# Minibinder mutations against a Longimicrobium terrae leucine-rich repeat protein

The target was a leucine-rich repeat domain-containing protein from Longimicrobium terrae, possibly a single domain of it.

Target sequence: MDPDEFGGTLVRISGLDEAAALSPDTEGVFVSAPSEALFATLAARLPGLRHIITDGNTGGVTDAAVAHLAALGSLETLDLEWSAITDASLAVLAGLPALQWVDLGSVAAVTAEGLNALRAARPNLEIET

Starting binder: MKYSEREMKLAFELQREMSELLEDYPEVSEELIKEVKEELYQGGPGNDDEFFDVIFRIFRKLVKNGASKKVQRKILRLFKRFLRKLNQ

Backbone model:
């Protein structure tokens, strides 16, 4: 594994102004209280983004927010712990070609059936629950 | 005044988990716990920016020491759960 690939890349942001100011070379972000608008901004500005980690204040992260991430062809790490997504978002996750790890811990609206389908579609994807 | 009973329990739990996860990096583990205890003493709950400063300094050391991406993710996940409990 490449030790610089994750922990050394993260830039802390907490709102649209900070997301708009990110260097175009930004590879990873740590996002406080993410929202649909913030995810949309990241996807639009940083198509090469590899890592999205959240602070767990993710009640605003819905299926609509995750839909914006579909264009992130380099996304490897995605933290959706405690978010408001449903099984519908799992189809988006299955389509992210570079995704290696996703945290779905404490996501109440995701079902065992949905998780099993994701595991079958992406057997090498590490899923935290 | 210094640590509440609840804060001491949370710090002990974090210390145990980090010692296991970072058994190959004991100096980093010790520094993390020392800095966490200092932040608890000075500010306690609701001081998330200062605690995240701690973990990001620790990440730079983990990268220098060759800690795998998997280890780094697990450390961050444990630290986030510590903060969530602390803020409850």
């Amino acid at each position: 594994m490449d030790p610089d690939e994750f922990g050394g890349t993260l830039v802390r942001i907490s709102g649209l102004d900070e997301a708009a100011a990110l260097s175009p070379d930004t590879e990873g972000v740590f996002v406080s209280a993410p929202s649909e608008a913030l995810f949309a901004t990241l996807a639009a500005r940083l198509p090469g983004l590899r890592h999205i980690i959240t602070d767990g204040n993710t009640g605003g992260v819905t299926d609509a927010a995750v839909a914006h991430l579909a264009a992130l062809g380099s996304l490897e790490t995605l933290d959706l712990e405690w978010s408001a997504i449903t099984d519908a978002s799992l189809a988006v996750l299955a389509g992210l070609p570079a995704l290696q790890w996703v945290d779905l811990g404490s996501v109440a609206a995701v079902t065992a059936e949905g998780l099993n389908a994701l595991r079958a579609a992406r057997p090498n994807l590490e899923i935290e629950t | 005044m210094k640590y509440s009973e609840r804060e001491m329990k949370l710090a002990f739990e974090l210390q145990r988990e980090m010692s296991e996860l970072l058994e190959d990096y004991p100096e980093v583990s010790e520094e993390l716990i020392k800095e966490v205890k200092e932040e608890l003493y000075q500010g306690g709950p609701g001081n998330d920016d200062e605690f995240f400063d701690v973990i990001f300094r620790i990440f730079r050391k983990l990268v220098k020491n060759g800690a795998s991406k998997k280890v780094q993710r697990k450390i961050l996940r444990l630290f986030k759960r510590f903060l969530r409990k602390l803020n409850q």

All structures and effects on binding described here were computed, not measured in an experiment.

## 1. L76E

L76E, in binder helix 4, ranked far worse than the starting design, which remained the parent. The leucine had rested against target F6 and I53, whereas the glutamate candidate could not be placed reliably on the target. Burying a charge in this hydrophobic patch was probably too costly.

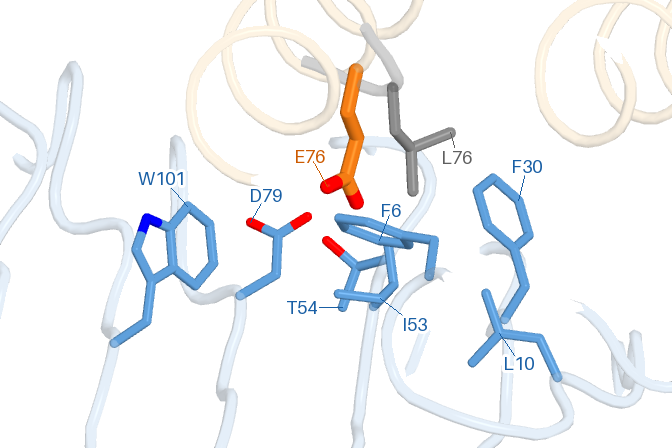
L76E near target F6 and I53, with the old side chain gray, the new one orange and target residues blue. Each close-up shows one of several predicted models, with close polar atoms joined by dashes; some don't hold up in repeat predictions, and the text doesn't count them.

## 2. F56P

F56P, in helix 3, was predicted to impair binding. The phenylalanine had covered target L10, R12 and F30, but proline only grazed target G7. Besides giving up the ring's broad surface, proline may have strained the helix.

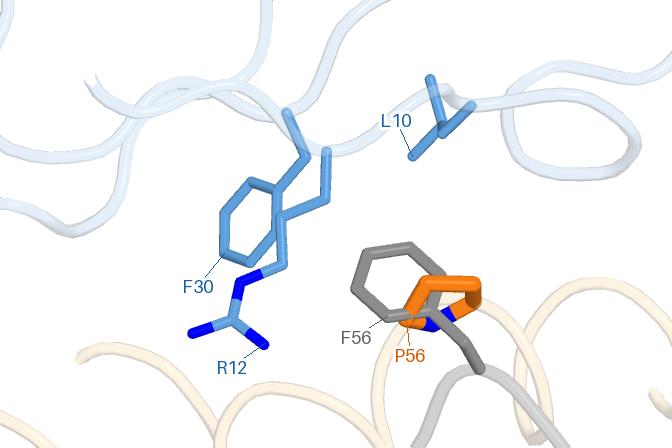
F56P beside target L10, R12 and F30.

## 3. F56Y

With F56Y, predicted affinity was lower. Tyrosine made a hydrogen bond to the backbone of target L10 but lost the parent's packing against target L10, R12 and F30, and binder L76 left target F6. Together with F56P, this suggested that the snug fit of phenylalanine mattered more than an added polar bond.

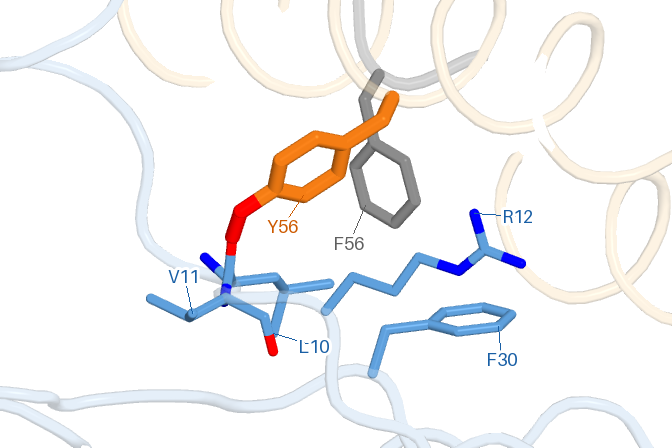
F56Y with target L10, V11, R12 and F30.

## 4. A67T

The loop mutation A67T ranked worse. Neither residue made steady contact with the target, yet binder D49, D53 and F56 all lost interactions with target R12. The branched threonine may have altered the loop and so the placement of helix 3.

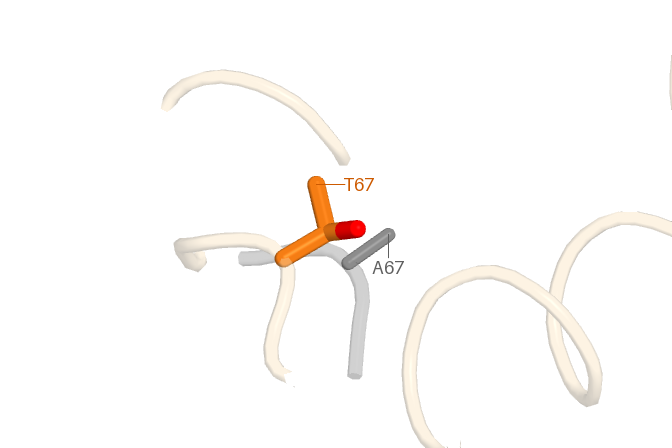
A67T, with no target residue close enough to be drawn.

## 5. K80H

K80H, in helix 4, was predicted to bind far worse. The lysine had formed salt bridges with target D79 and E81, lain against D55 and hydrogen-bonded to the T54 backbone. With histidine, no dependable binding mode emerged. Shorter and mostly neutral, it was probably a poor partner for this acidic cluster.

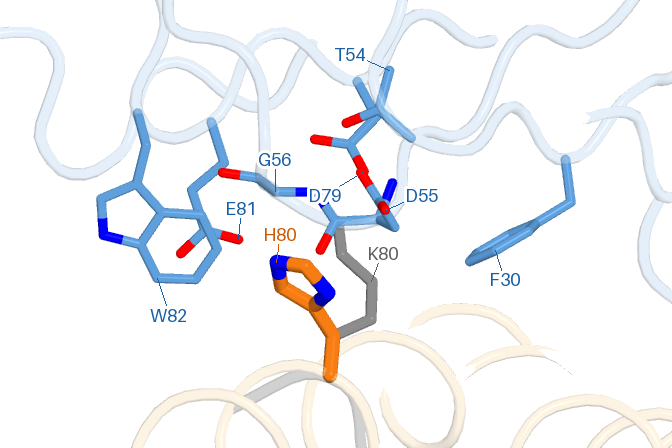
K80H, laid onto the parent's pose, near target T54, D55, D79 and E81.

## 6. V63Y

V63Y, in helix 3, left predicted affinity about the same, and the parent was kept. Valine had only brushed target G8, while tyrosine reached target D4 and E5. Extra contact with this polar loop apparently added little.

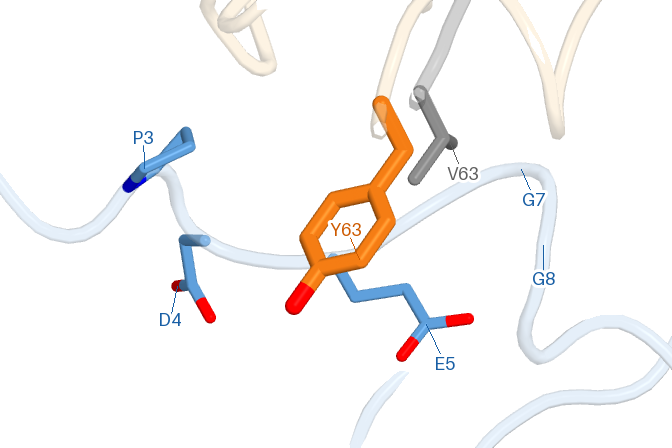
V63Y near target D4, E5 and G8.

## 7. R77P

R77P ranked far worse. The arginine had lain along target D103 and E128, with a salt bridge to D103, and the proline candidate had no reliable pose. Proline both removed the charge and probably disrupted the middle of helix 4, and the two effects could not be separated.

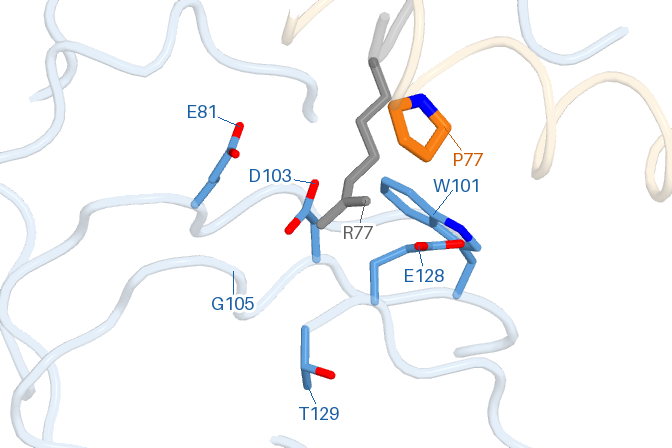
R77P facing target D103 and E128.

## 8. R84M

Predicted affinity fell with R84M, near the end of helix 4. The arginine had leaned on target W82 and hydrogen-bonded to the backbone of target G56. Methionine touched both residues but could not donate that bond, and binder K80 also lost its bond to the target T54 backbone. Hydrophobic contact alone seemed an incomplete substitute.

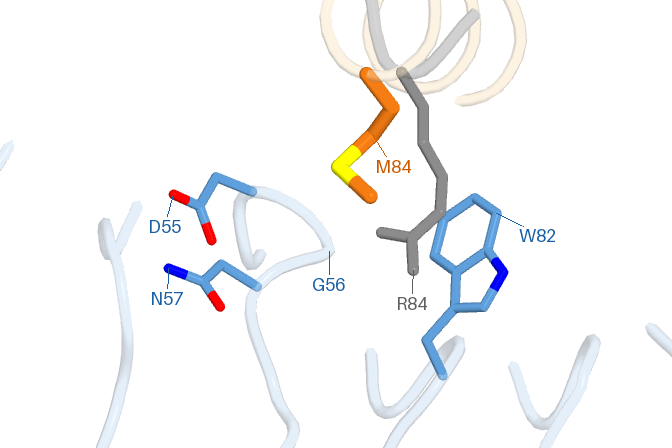
R84M beside target G56 and W82.

## 9. R73S

R73S, in helix 4, was predicted to bind worse. The arginine had contacted target F6 and W101, hydrogen-bonded to T77 and formed a salt bridge with E126. Serine, probably too short to span these partners, touched only target E128. The pose shifted, and binder D49, D53 and F56 lost interactions with target R12.

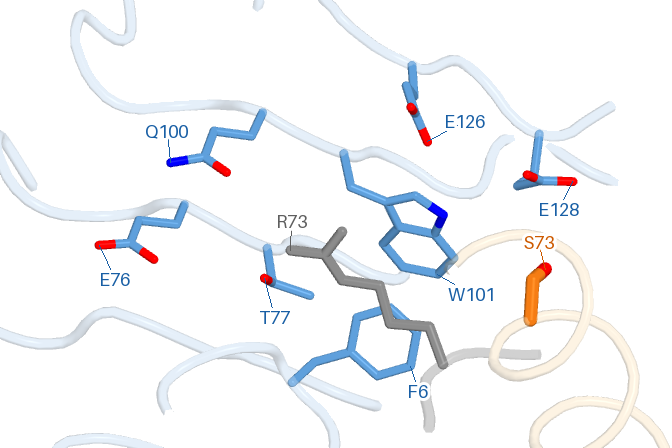
R73S among target F6, T77, W101, E126 and E128.

## 10. R73A

R73A also ranked below the parent. Alanine kept contact with target F6 and W101 but lacked the bonds to target T77 and E126. Both small replacements had lost these bonds, suggesting that arginine's charged tip contributed beyond the packing of its stem.

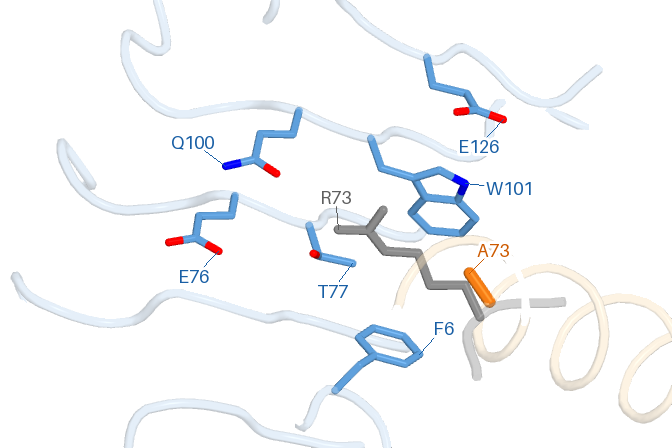
R73A among target F6, T77, W101 and E126.

## 11. K69R

K69R, at the start of helix 4, ranked level with the parent and was not carried forward. Arginine stayed against target F6, traded contact with target E5 for D4, and lost the salt bridge to target E76. That bridge appeared dispensable, at least with another long, basic residue here.

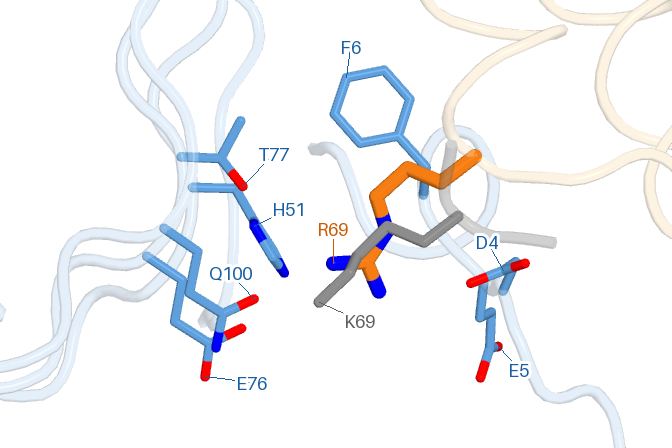
K69R near target D4, E5, F6 and E76.

## 12. G66A

The loop mutation G66A was predicted to impair binding. Neither residue held a steady target contact, but the pose moved, and binder K69 lost target F6 and E76. Glycine can adopt backbone angles that alanine disfavors, which the turn between helices 3 and 4 may have needed.

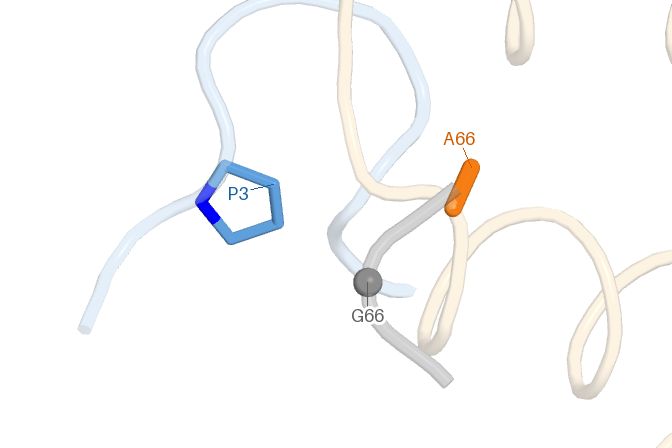
G66A with target P3.

## 13. R81Q

For R81Q, in helix 4, predicted affinity was lower. The arginine had paired with target E81 and rested on target W82, while glutamine made no lasting contact. The site seemed to need arginine's reach, its charge or both.

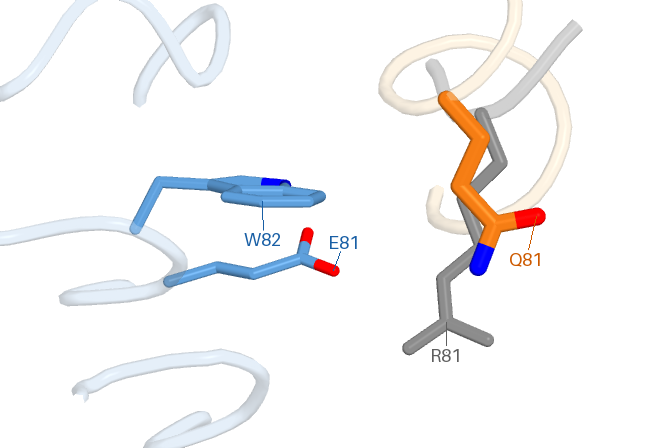
R81Q opposite target E81 and W82.

## 14. R84T

R84T was predicted to bind far worse. The parent's contacts with target G56 and W82 gave way to a complex that could not be modelled with confidence. Like methionine, threonine lacked arginine's charged tip, but it is also short and less suited to helices, which may explain the larger loss.

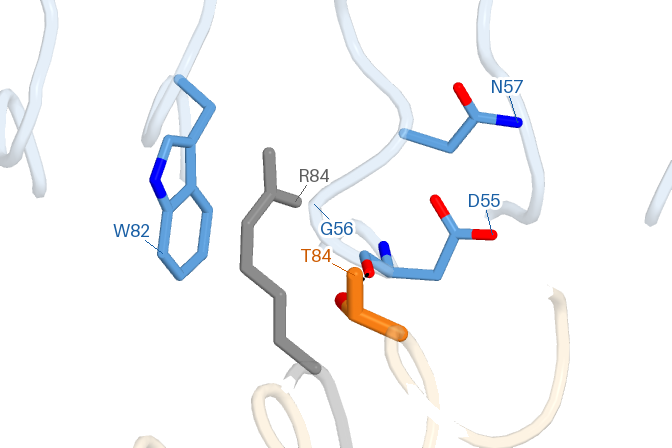
R84T beside target G56 and W82.

## 15. D49N

D49N, in helix 3, was predicted to improve binding and became the new parent. The aspartate had made a salt bridge and a backbone hydrogen bond with target R12, which asparagine touched only lightly. Elsewhere, binder V63 gained contact with target G7, and binder K80 settled against target T54 and D79 while losing its bond to the T54 backbone. The contacts did not clearly explain the gain, though removing a negative charge may have helped against this acidic target.

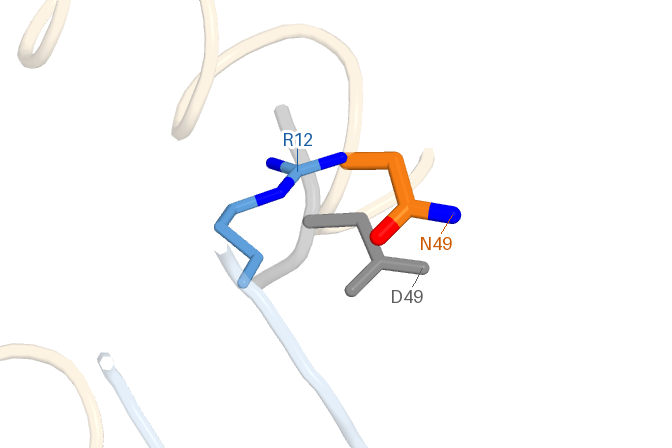
D49N next to target R12.

## 16. F59L

Added to D49N, F59L in helix 3 gave higher predicted affinity, and the double mutant became the parent. The phenylalanine had pressed against target G7, which leucine barely reached. Binder F52 exchanged target R12 for D55, and binder K80 regained its bond to the target T54 backbone. The smaller side chain may have let the helices seat better.

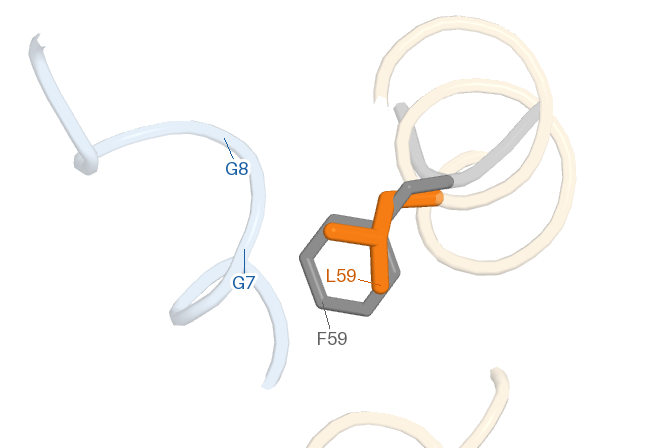
F59L near target G7 and G8.

## 17. G43R

G43R, in a binder loop, ranked worse than the double mutant. Neither residue engaged the target steadily, and binder K70, R73 and R77 even gained interactions, so the contacts did not account for the result. The loop may have depended on glycine's flexibility.

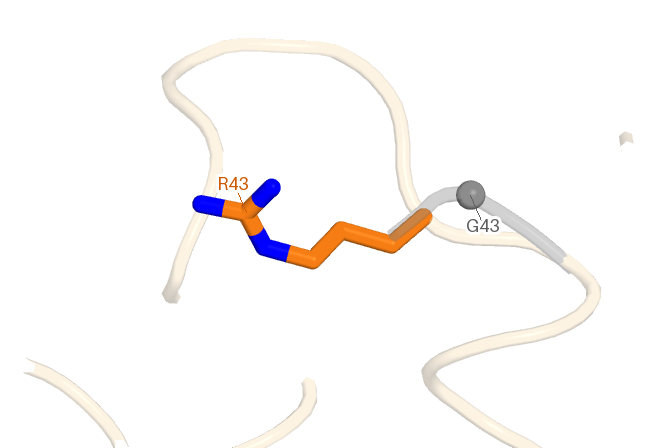
G43R, with the parent laid onto the new pose and no target residue near enough to be drawn.

## 18. Q72K

Q72K, in helix 4, was predicted to impair binding severely. The glutamine had hydrogen-bonded to the backbone of target D4 and G7. Lysine kept the contact with target F6 and formed a salt bridge with target E5, but those hydrogen bonds disappeared, and binder D53 and F56 lost target R12. The amide, able to both donate and accept hydrogen bonds, probably fitted this loop in a way that a charge could not.

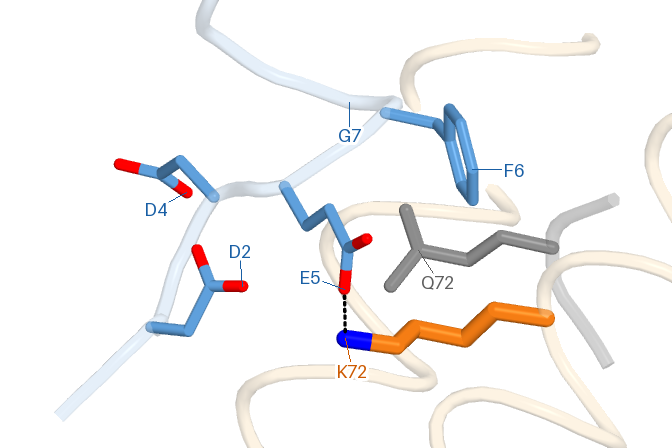
Q72K beside target D4, E5, F6 and G7.

## The final design

The best design carried D49N and F59L. It ranked far better than the start, and its interface was predicted with confidence.

Final binder: MKYSEREMKLAFELQREMSELLEDYPEVSEELIKEVKEELYQGGPGNDNEFFDVIFRILRKLVKNGASKKVQRKILRLFKRFLRKLNQ

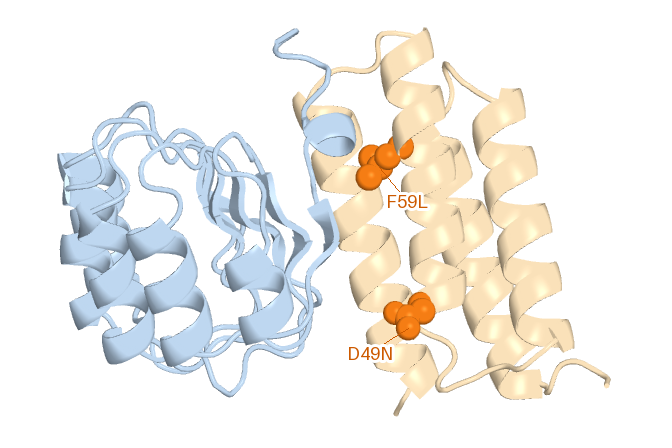
The final complex, with the target pale blue, the binder pale orange and the side chains that differ from the start as orange spheres.

## What the predictions favored

Helix 4 carried most of the interface. The predictions favored long, basic side chains facing the target's acidic residues: binder R73 at target E126, R77 at D103, K80 at D79 and E81, and R81 at E81. Binder R81 and R84 also lay against target W82, with R84 bonding to the target G56 backbone.

Hydrophobic contact was favored at binder L76, against target F6, and at binder F56, across target L10, R12 and F30. Binder position 72 favored glutamine, which bonded to the target backbone. In helix 3, neutral asparagine at 49 and the smaller leucine at 59 were preferred, while positions 63 and 69 tolerated the substitutions tried.

The predictions argued against charge at binder positions 72 and 76, proline in the contacting helices, and shortening or neutralizing the basic residues at 73, 77, 80, 81 and 84. They also favored keeping binder loop residues G43, G66 and A67, although none steadily touched the target.